Client: What is the target, and where does the binder sit?

Consultant: It is a DUF924 domain-containing protein from Alphaproteobacteria, possibly just one domain of it. The site is largely helical, with aromatic side chains among charged ones and some loops.

Client: The target's sequence is MKEKTLSAVLAFWFDELEPKHWFVKDSRVDEAIRARFGALYEAMSASGSNHSEQSLETLARIIVLDQFPRNMFRETKQAFSTDELALQIAGSGIAVGQDKGLLPSQQAFFYMPYMHSEEAQDQARSVALFAAPGLEGNYDFAIKHKAIIDRFGRYPHRNAVLGRKSTEEELHFMQKPGSAF

The starting design, a 68-residue minibinder, is MIDWDELYEAYVETQPEEKVRKFVEKGEEYLEEFREEMREAGREATEEDIDAAAQDHMFLVLLYDRNA

The two are predicted to dock like this:
């Protein structure tokens, strides 16, 4: 049962979606994730970290915990609530080489939890991981993310939903013409 | 994997009309502010500079949508 469900996550994310769906909001994608994988997310978030010896199963778990809440719970703190669990799963998988032999697009999502961390050491790790061959298209993305954490120590865009007061510098950053969308 | 032009086109084609209008308007303001900063520093923005600034604007828009 779990194996078939995790395979469906991968088929959805990599075969049914196009790259634009990963980054540009599409309410149809959000609805599909809620309908097809909402119960899987709730079960996985409640059980905590479970080891998998299969690289693709680990990848699927990372996507469920790191990506799906951002589609299902936009503009709420719940969007980030399983980031730490996804990061732990990614770290454990990397430590045993589960990221090796994956396709570049699969590796990008295997490493994505590091890019979402507000910890400086995780951002440094993110840039190092995304420097791998085949990830050249994502490397600039990782650099831009790290620059925000280097500057502010956090993502200012999360302040409101997390109940954090923004500094004047953070407000100026977020009020620039491109940053308010 | 990241193709900024494809992301721009996808955003314009899929987002609500009012959101797209603001995105274009704010993008133009972003680029004009960038040009003014370059001139104050004694430089004229090249086409490559403008492209990079447009990519930065697209990044900030996507970051807001994804990381808020």
């Amino acid at each position: 049962m779990k194996e078939k469900t995790l395979s469906a996550v991968l088929a959805f994310w990599f075969d049914e979606l196009e790259p634009k769906h990963w980054f540009v909001k599409d309410s149809r994608v959000d609805e599909a994730i809620r309908a097809r994988f909402g119960a899987l997310y709730e079960a996985m978030s409640a059980s905590g970290s479970n080891h998998s010896e299969q690289s693709l199963e680990t990848l699927a778990r990372i996507i469920v915990l790191d990506q799906f809440p951002r589609n299902m719970f936009r503009e709420t703190k719940q969007a980030f609530s399983t980031d730490e669990l996804a990061l732990q799963i990614a770290g454990s998988g990397i430590a045993v080489g589960q990221d090796k032999g994956l396709l570049p697009s699969q590796q990008a999502f295997f490493y994505m939890p590091y890019m979402h961390s507000e910890e400086a050491q995780d951002q440094a790790r993110s840039v190092a991981l995304f420097a791998a061959p085949g990830l050249e298209g994502n490397y600039d993305f990782a650099i831009k993310h790290k620059a925000i954490i280097d500057r502010f120590g956090r993502y200012p865009h999360r302040n409101a939903v997390l109940g954090r007061k923004s500094t004047e510098e953070e407000l100026h950053f977020m009020q620039k013409p491109g940053s308010a969308f | 994997m990241i193709d900024w032009d494809e992301l721009y086109e996808a955003y314009v084609e899929t987002q609500p009309e009012e959101k797209v209008r603001k995105f274009v308007e704010k993008g133009e303001e972003y680029l004009e502010e960038f040009r003014e900063e370059m001139r104050e520093a004694g430089r004229e923005a090249t086409e490559e500079d403008i492209d990079a600034a447009a990519q930065d604007h697209m990044f900030l828009v996507l970051l807001y949508d994804r990381n808020a």

How do they meet?

Consultant: The binder's first helix lies against the target's Lys20, Phe23 and Val24, and its third runs past the target's Phe141, Lys144, His157 and Phe173. All structures and binding effects here are a model's predictions, presumably reasonable but not measured. Every replacement is in the binder, and each mutant is compared with the reference, the best design so far.

Client: What does p.Phe23Val + p.Leu62Met do?

Consultant: It is a far poorer predicted binder, with no reliable pose. The binder's own Phe23 has no lasting target contact, while Leu62 rests on the target's Phe23 and Val24. Valine might weaken the binder's fold, or flexible methionine might fit less snugly.

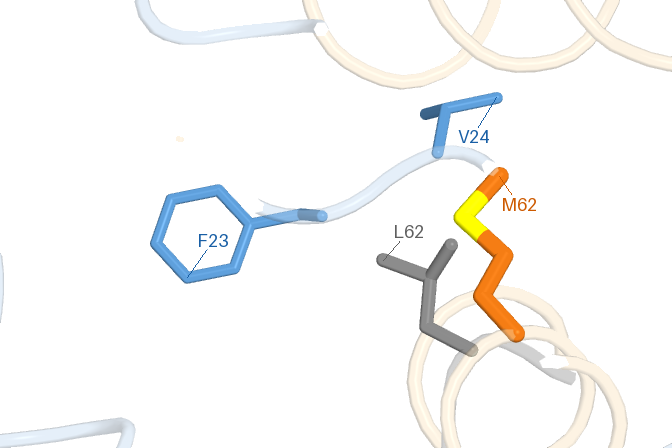
The p.Leu62Met replacement, laid onto the earlier pose by the target's Phe23 and Val24, with the old side chain gray, the new orange and target residues blue. These views use one predicted model apiece and draw its polar contacts as dashes; only those that persist from model to model count as bonds in the text.

Client: And p.Trp4Tyr?

Consultant: That is a predicted gain, and becomes the reference. Tryptophan lies against the target's Phe141 and Lys144, whereas tyrosine only grazes them and Asp140. Lighter contact hardly explains the gain, though a smaller ring with a hydroxyl may suit this partly charged edge.

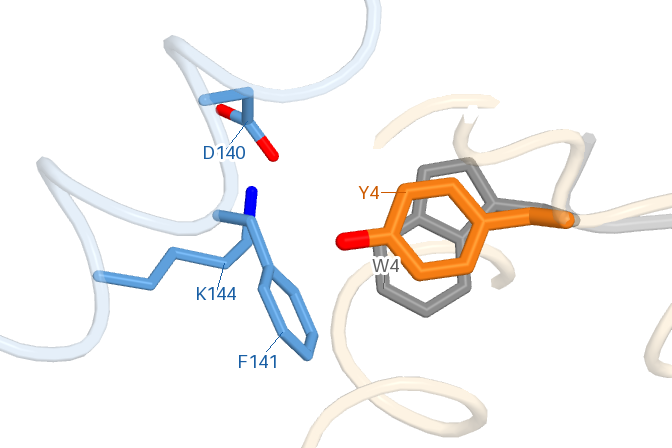
The p.Trp4Tyr replacement beside the target's Asp140, Phe141 and Lys144.

Client: What about p.Tyr4Asp + p.Tyr11Phe?

Consultant: It ranks far worse, and the model cannot place it confidently. Aspartate would put a negative charge near the target's Asp140, while phenylalanine removes the hydroxyl from a ring lying on the target's Val24. Repulsion is plausible, but neither replacement is isolated.

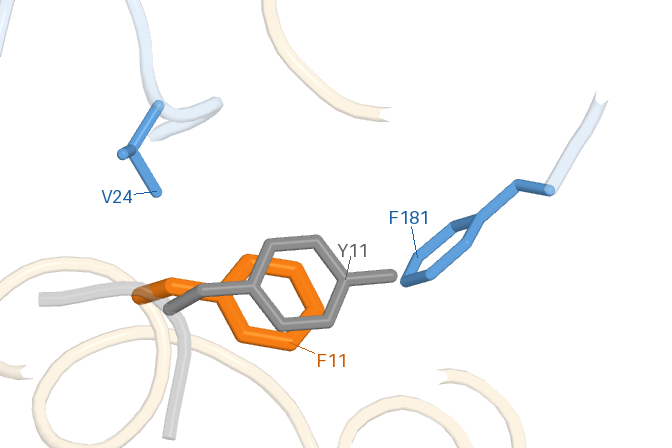
The p.Tyr11Phe replacement with the target's Val24 and Phe181.

Client: How does p.Asp56His + p.Phe59His fare?

Consultant: It is much less likely to bind, by the model, and has no dependable pose. Asp56 forms a salt bridge with the target's Lys144, and Phe59 nestles among the target's Phe141, Lys144, His145 and Ile148. Histidines remove the negative charge and put a more polar ring in that hollow; either could matter.

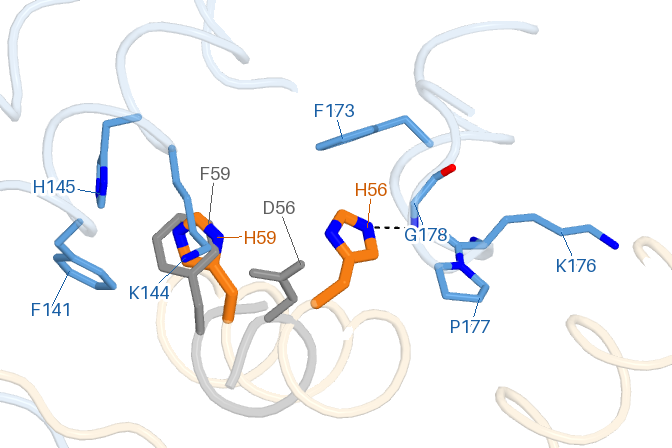
The p.Asp56His + p.Phe59His replacements near the target's Phe141, Lys144, His145 and Phe173.

Client: Take p.Ala10Asp + p.Val61Asn.

Consultant: A large predicted loss, with the pose left uncertain. Ala10 touches the target's Lys20 and Val61 its Phe181. Both small nonpolar side chains turn polar, and shielding polar groups from water may cost more than aspartate could gain near lysine.

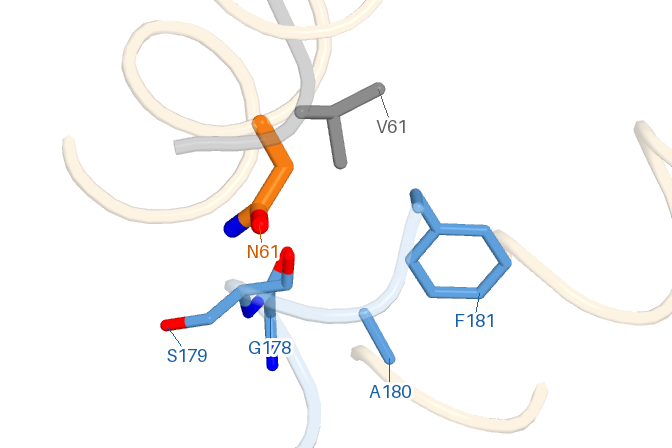
The p.Val61Asn replacement, laid onto the earlier pose by the target's Ser179, Ala180 and Phe181.

Client: What happens with p.Asp56Tyr + p.Tyr64Phe?

Consultant: This is a better predicted binder, and both replacements carry forward. Tyr56 trades the salt bridge for packing against the target's Lys144. Position 64 keeps the target's His157 and Phe181 but exchanges Ser179 and Ala180 for Phe173, Met174 and Pro177. Losing the hydroxyl may suit those greasier neighbors, though the credit cannot be divided.

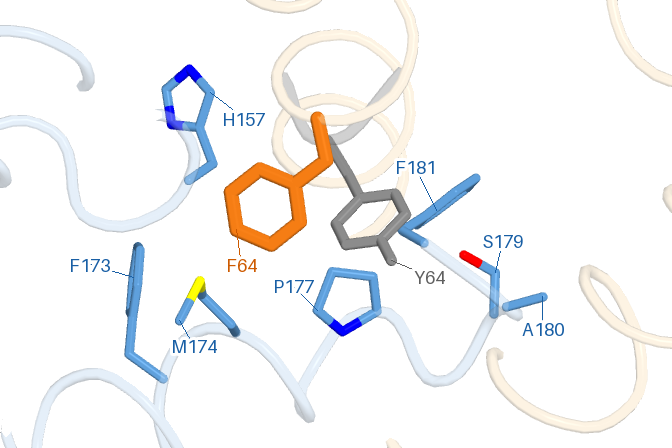
The p.Tyr64Phe replacement among the target's His157, Phe173, Met174, Pro177 and Phe181.

Client: And p.Phe59Gln + p.Leu63Ile?

Consultant: It ranks far worse, and the pose shifts. Gln59 hydrogen-bonds to the target's Lys144 but gives up phenylalanine's broad packing. Position 63 moves from the target's His145 and His157 to its Phe141, Lys144 and His145. A hydrogen bond probably cannot repay the lost ring, though isoleucine's branching may also contribute.

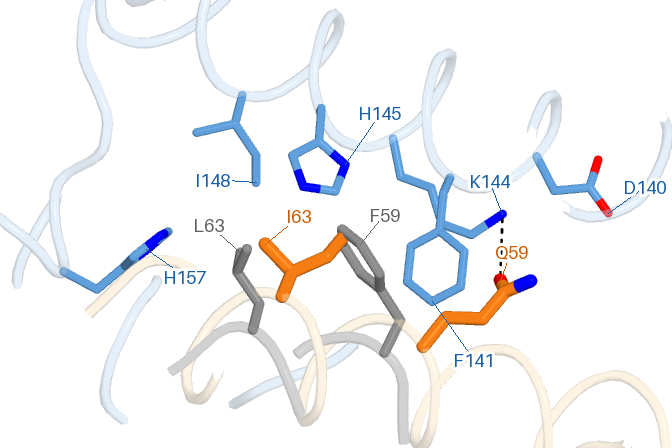
The p.Phe59Gln + p.Leu63Ile replacements with the target's Phe141, Lys144, His145, Ile148 and His157.

Client: What does p.Ala41Glu do?

Consultant: It ranks about the same, so the reference stays. Neither side chain at this second-helix position makes steady contact with the target, which probably explains the tolerance.

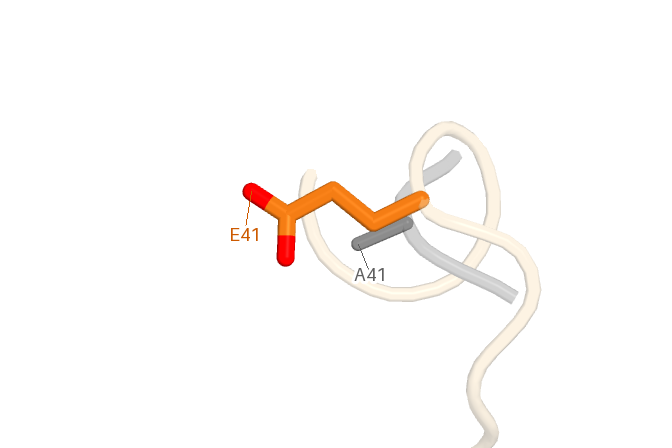
The p.Ala41Glu replacement, with no target residue near enough to draw.

Client: How about p.Tyr4Trp + p.His57Tyr?

Consultant: The pair is expected to hurt. In the current reference, Tyr4 hydrogen-bonds to the target's Asp140, and tryptophan swaps that for contact with Phe141. His57 touches the target's Pro177 and hydrogen-bonds to its backbone, while Tyr57 does neither. This fits the earlier preference for Tyr4, but either loss could count.

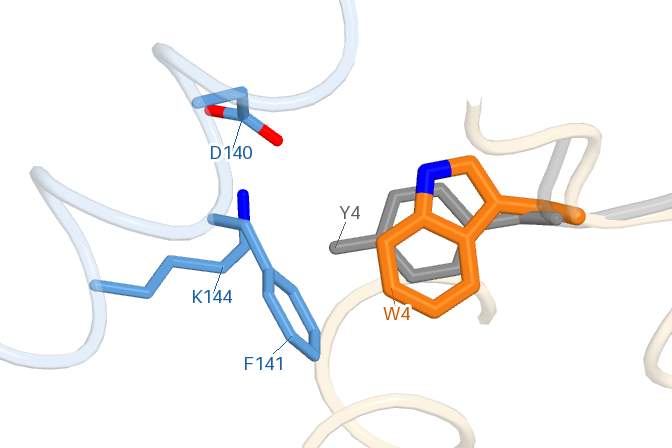
The p.Tyr4Trp replacement next to the target's Asp140, Phe141 and Lys144.

Client: And p.Ala68Gly?

Consultant: It is neutral in the prediction and is not kept. The terminal alanine's backbone hydrogen-bonds to the target's Arg158, whereas glycine holds no steady contact, so that bond seems dispensable here.

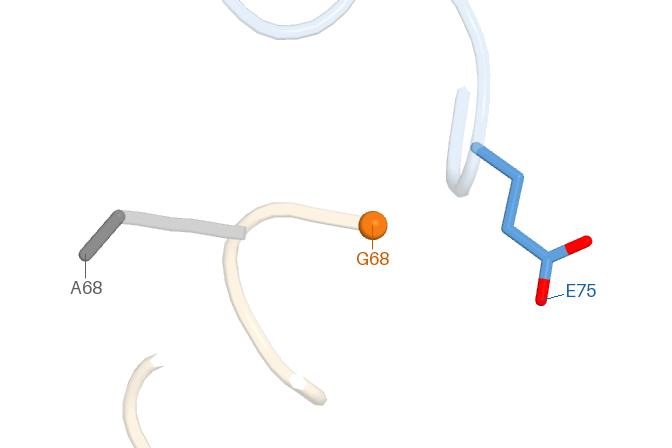
The p.Ala68Gly replacement near the target's Glu75, with the old binder laid onto the new pose.

Client: What about p.Arg66Lys?

Consultant: Predicted binding is essentially unchanged, and arginine stays. Arg66 hydrogen-bonds to the target's Gln67, Asn71 and Trp22 backbone; lysine keeps only the Asn71 bond. Both sit near the target's like-charged Arg74. Arginine's richer network apparently adds little.

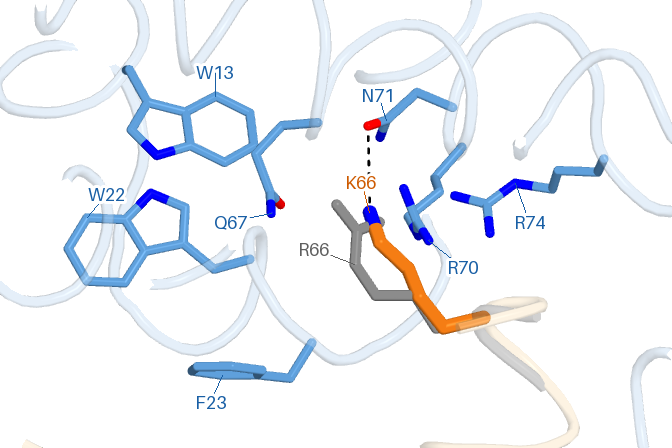
The p.Arg66Lys replacement among the target's Trp22, Gln67, Asn71 and Arg74.

Client: How does p.Asp65Glu + p.Ala68Gly fare?

Consultant: It is more likely to bind, by the model, and becomes the reference. Asp65 brushes the target's Lys25 and Arg74, and Glu65 just Arg74. Gly68 now makes backbone hydrogen bonds to the target's His157 as well as Arg158. Since glycine alone is neutral, the gain appears to need glutamate, perhaps together with the more flexible tail.

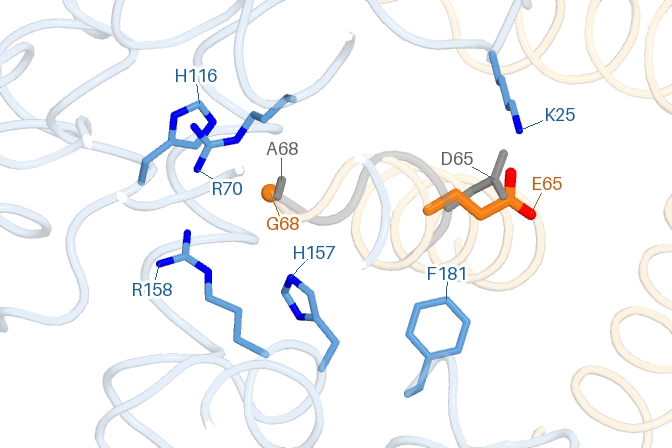
The p.Asp65Glu + p.Ala68Gly replacements with the target's Lys25, Arg70, His157 and Arg158.

Client: Take p.Lys26Leu + p.Glu65Ala.

Consultant: That is a far poorer predicted binder. Lys26 skims the target's Lys176 and Pro177, leucine loses that touch, and Ala65 still brushes the target's Arg74. Such faint contacts do not explain the drop, although removing a negative charge near that arginine might contribute.

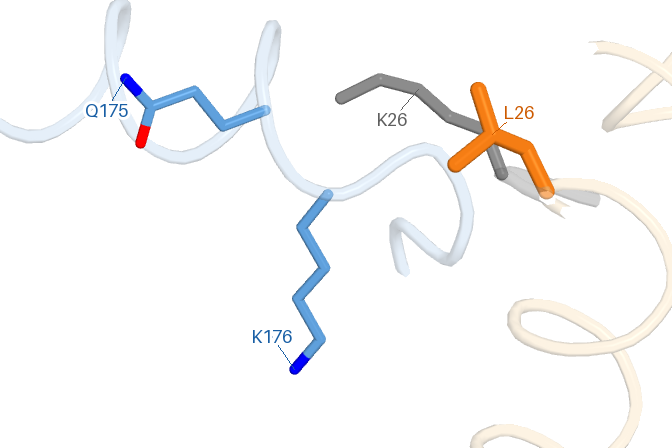
The p.Lys26Leu replacement by the target's Gln175 and Lys176.

Client: And p.Gln15Glu + p.Lys26Phe?

Consultant: These are expected to hurt badly, and no trustworthy pose emerges. Gln15 lies on the target's Val24 and hydrogen-bonds to its Lys25 backbone; glutamate's side chain cannot donate such a bond. Position 26 again turns hydrophobic at the rim, but never does so alone, so its share is unclear.

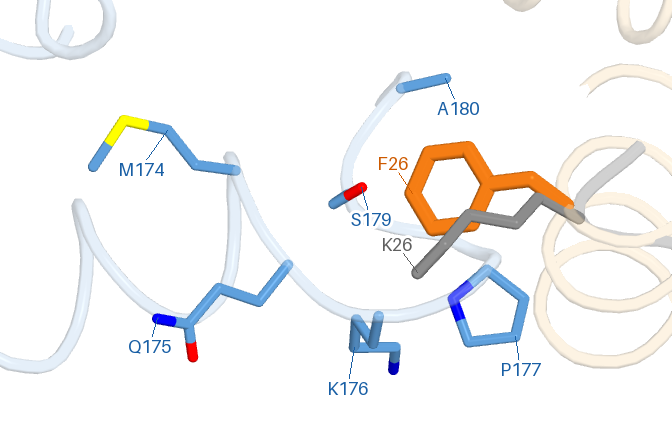
The p.Lys26Phe replacement, laid onto the earlier pose near the target's Met174, Lys176 and Pro177.

Client: What does p.Leu60Phe do?

Consultant: It is a predicted loss. Leucine rests on the target's Phe173, and phenylalanine reaches Met174 and Pro177 too, but the binder's Phe64 loses its own contact with Phe173. The rings may compete for space, so a bigger side chain need not help.

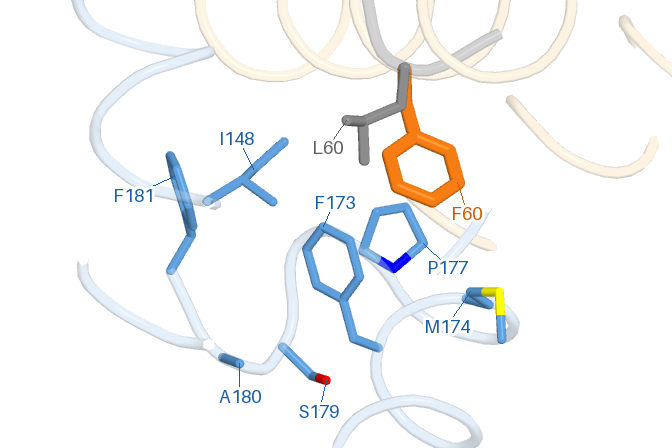
The p.Leu60Phe replacement against the target's Phe173, Met174 and Pro177.

Client: Which design is best overall?

Consultant: The one carrying p.Trp4Tyr + p.Asp56Tyr + p.Tyr64Phe + p.Asp65Glu + p.Ala68Gly. It ranks far better than the start, with a confidently predicted interface. Its sequence is MIDYDELYEAYVETQPEEKVRKFVEKGEEYLEEFREEMREAGREATEEDIDAAAQYHMFLVLLFERNG

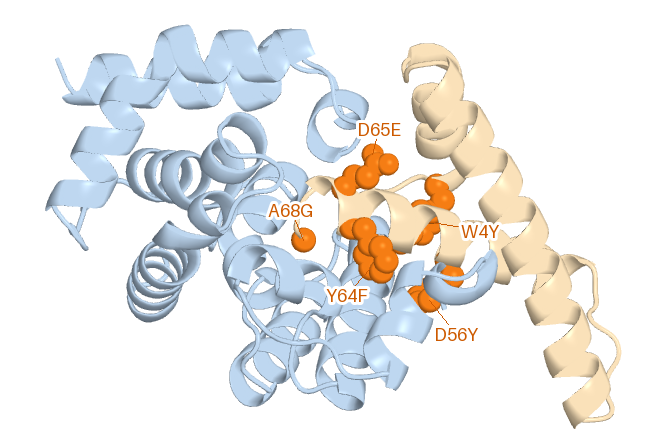
The whole final complex, with the target pale blue, the binder pale orange and side chains that differ from the start as orange spheres.

Client: So what does this target want from a binder?

Consultant: The predictions favor a hydrophobic face on the third helix: Phe59 among the target's Phe141, Lys144, His145 and Ile148, Leu60 on its Phe173, Leu62 on its Phe23 and Val24, Leu63 by its His145 and His157, and Phe64 against its His157, Phe173 and Met174. The binder's Ile2, Leu7, Ala10 and Tyr11 extend the packing around the target's Lys20, Phe23 and Val24.

At the edges, they favor Tyr4 bonding to the target's Asp140, Gln15 to its Lys25 backbone, Tyr56 lying along its Lys144, and Glu65 paired with Gly68. Position 66 accepts arginine or lysine, and position 41 tolerates glutamate.

They disfavor tryptophan at 4 and phenylalanine at 60. Polar residues at 10, 59 or 61 and hydrophobic ones at 26 also look risky, though that evidence comes only from paired replacements.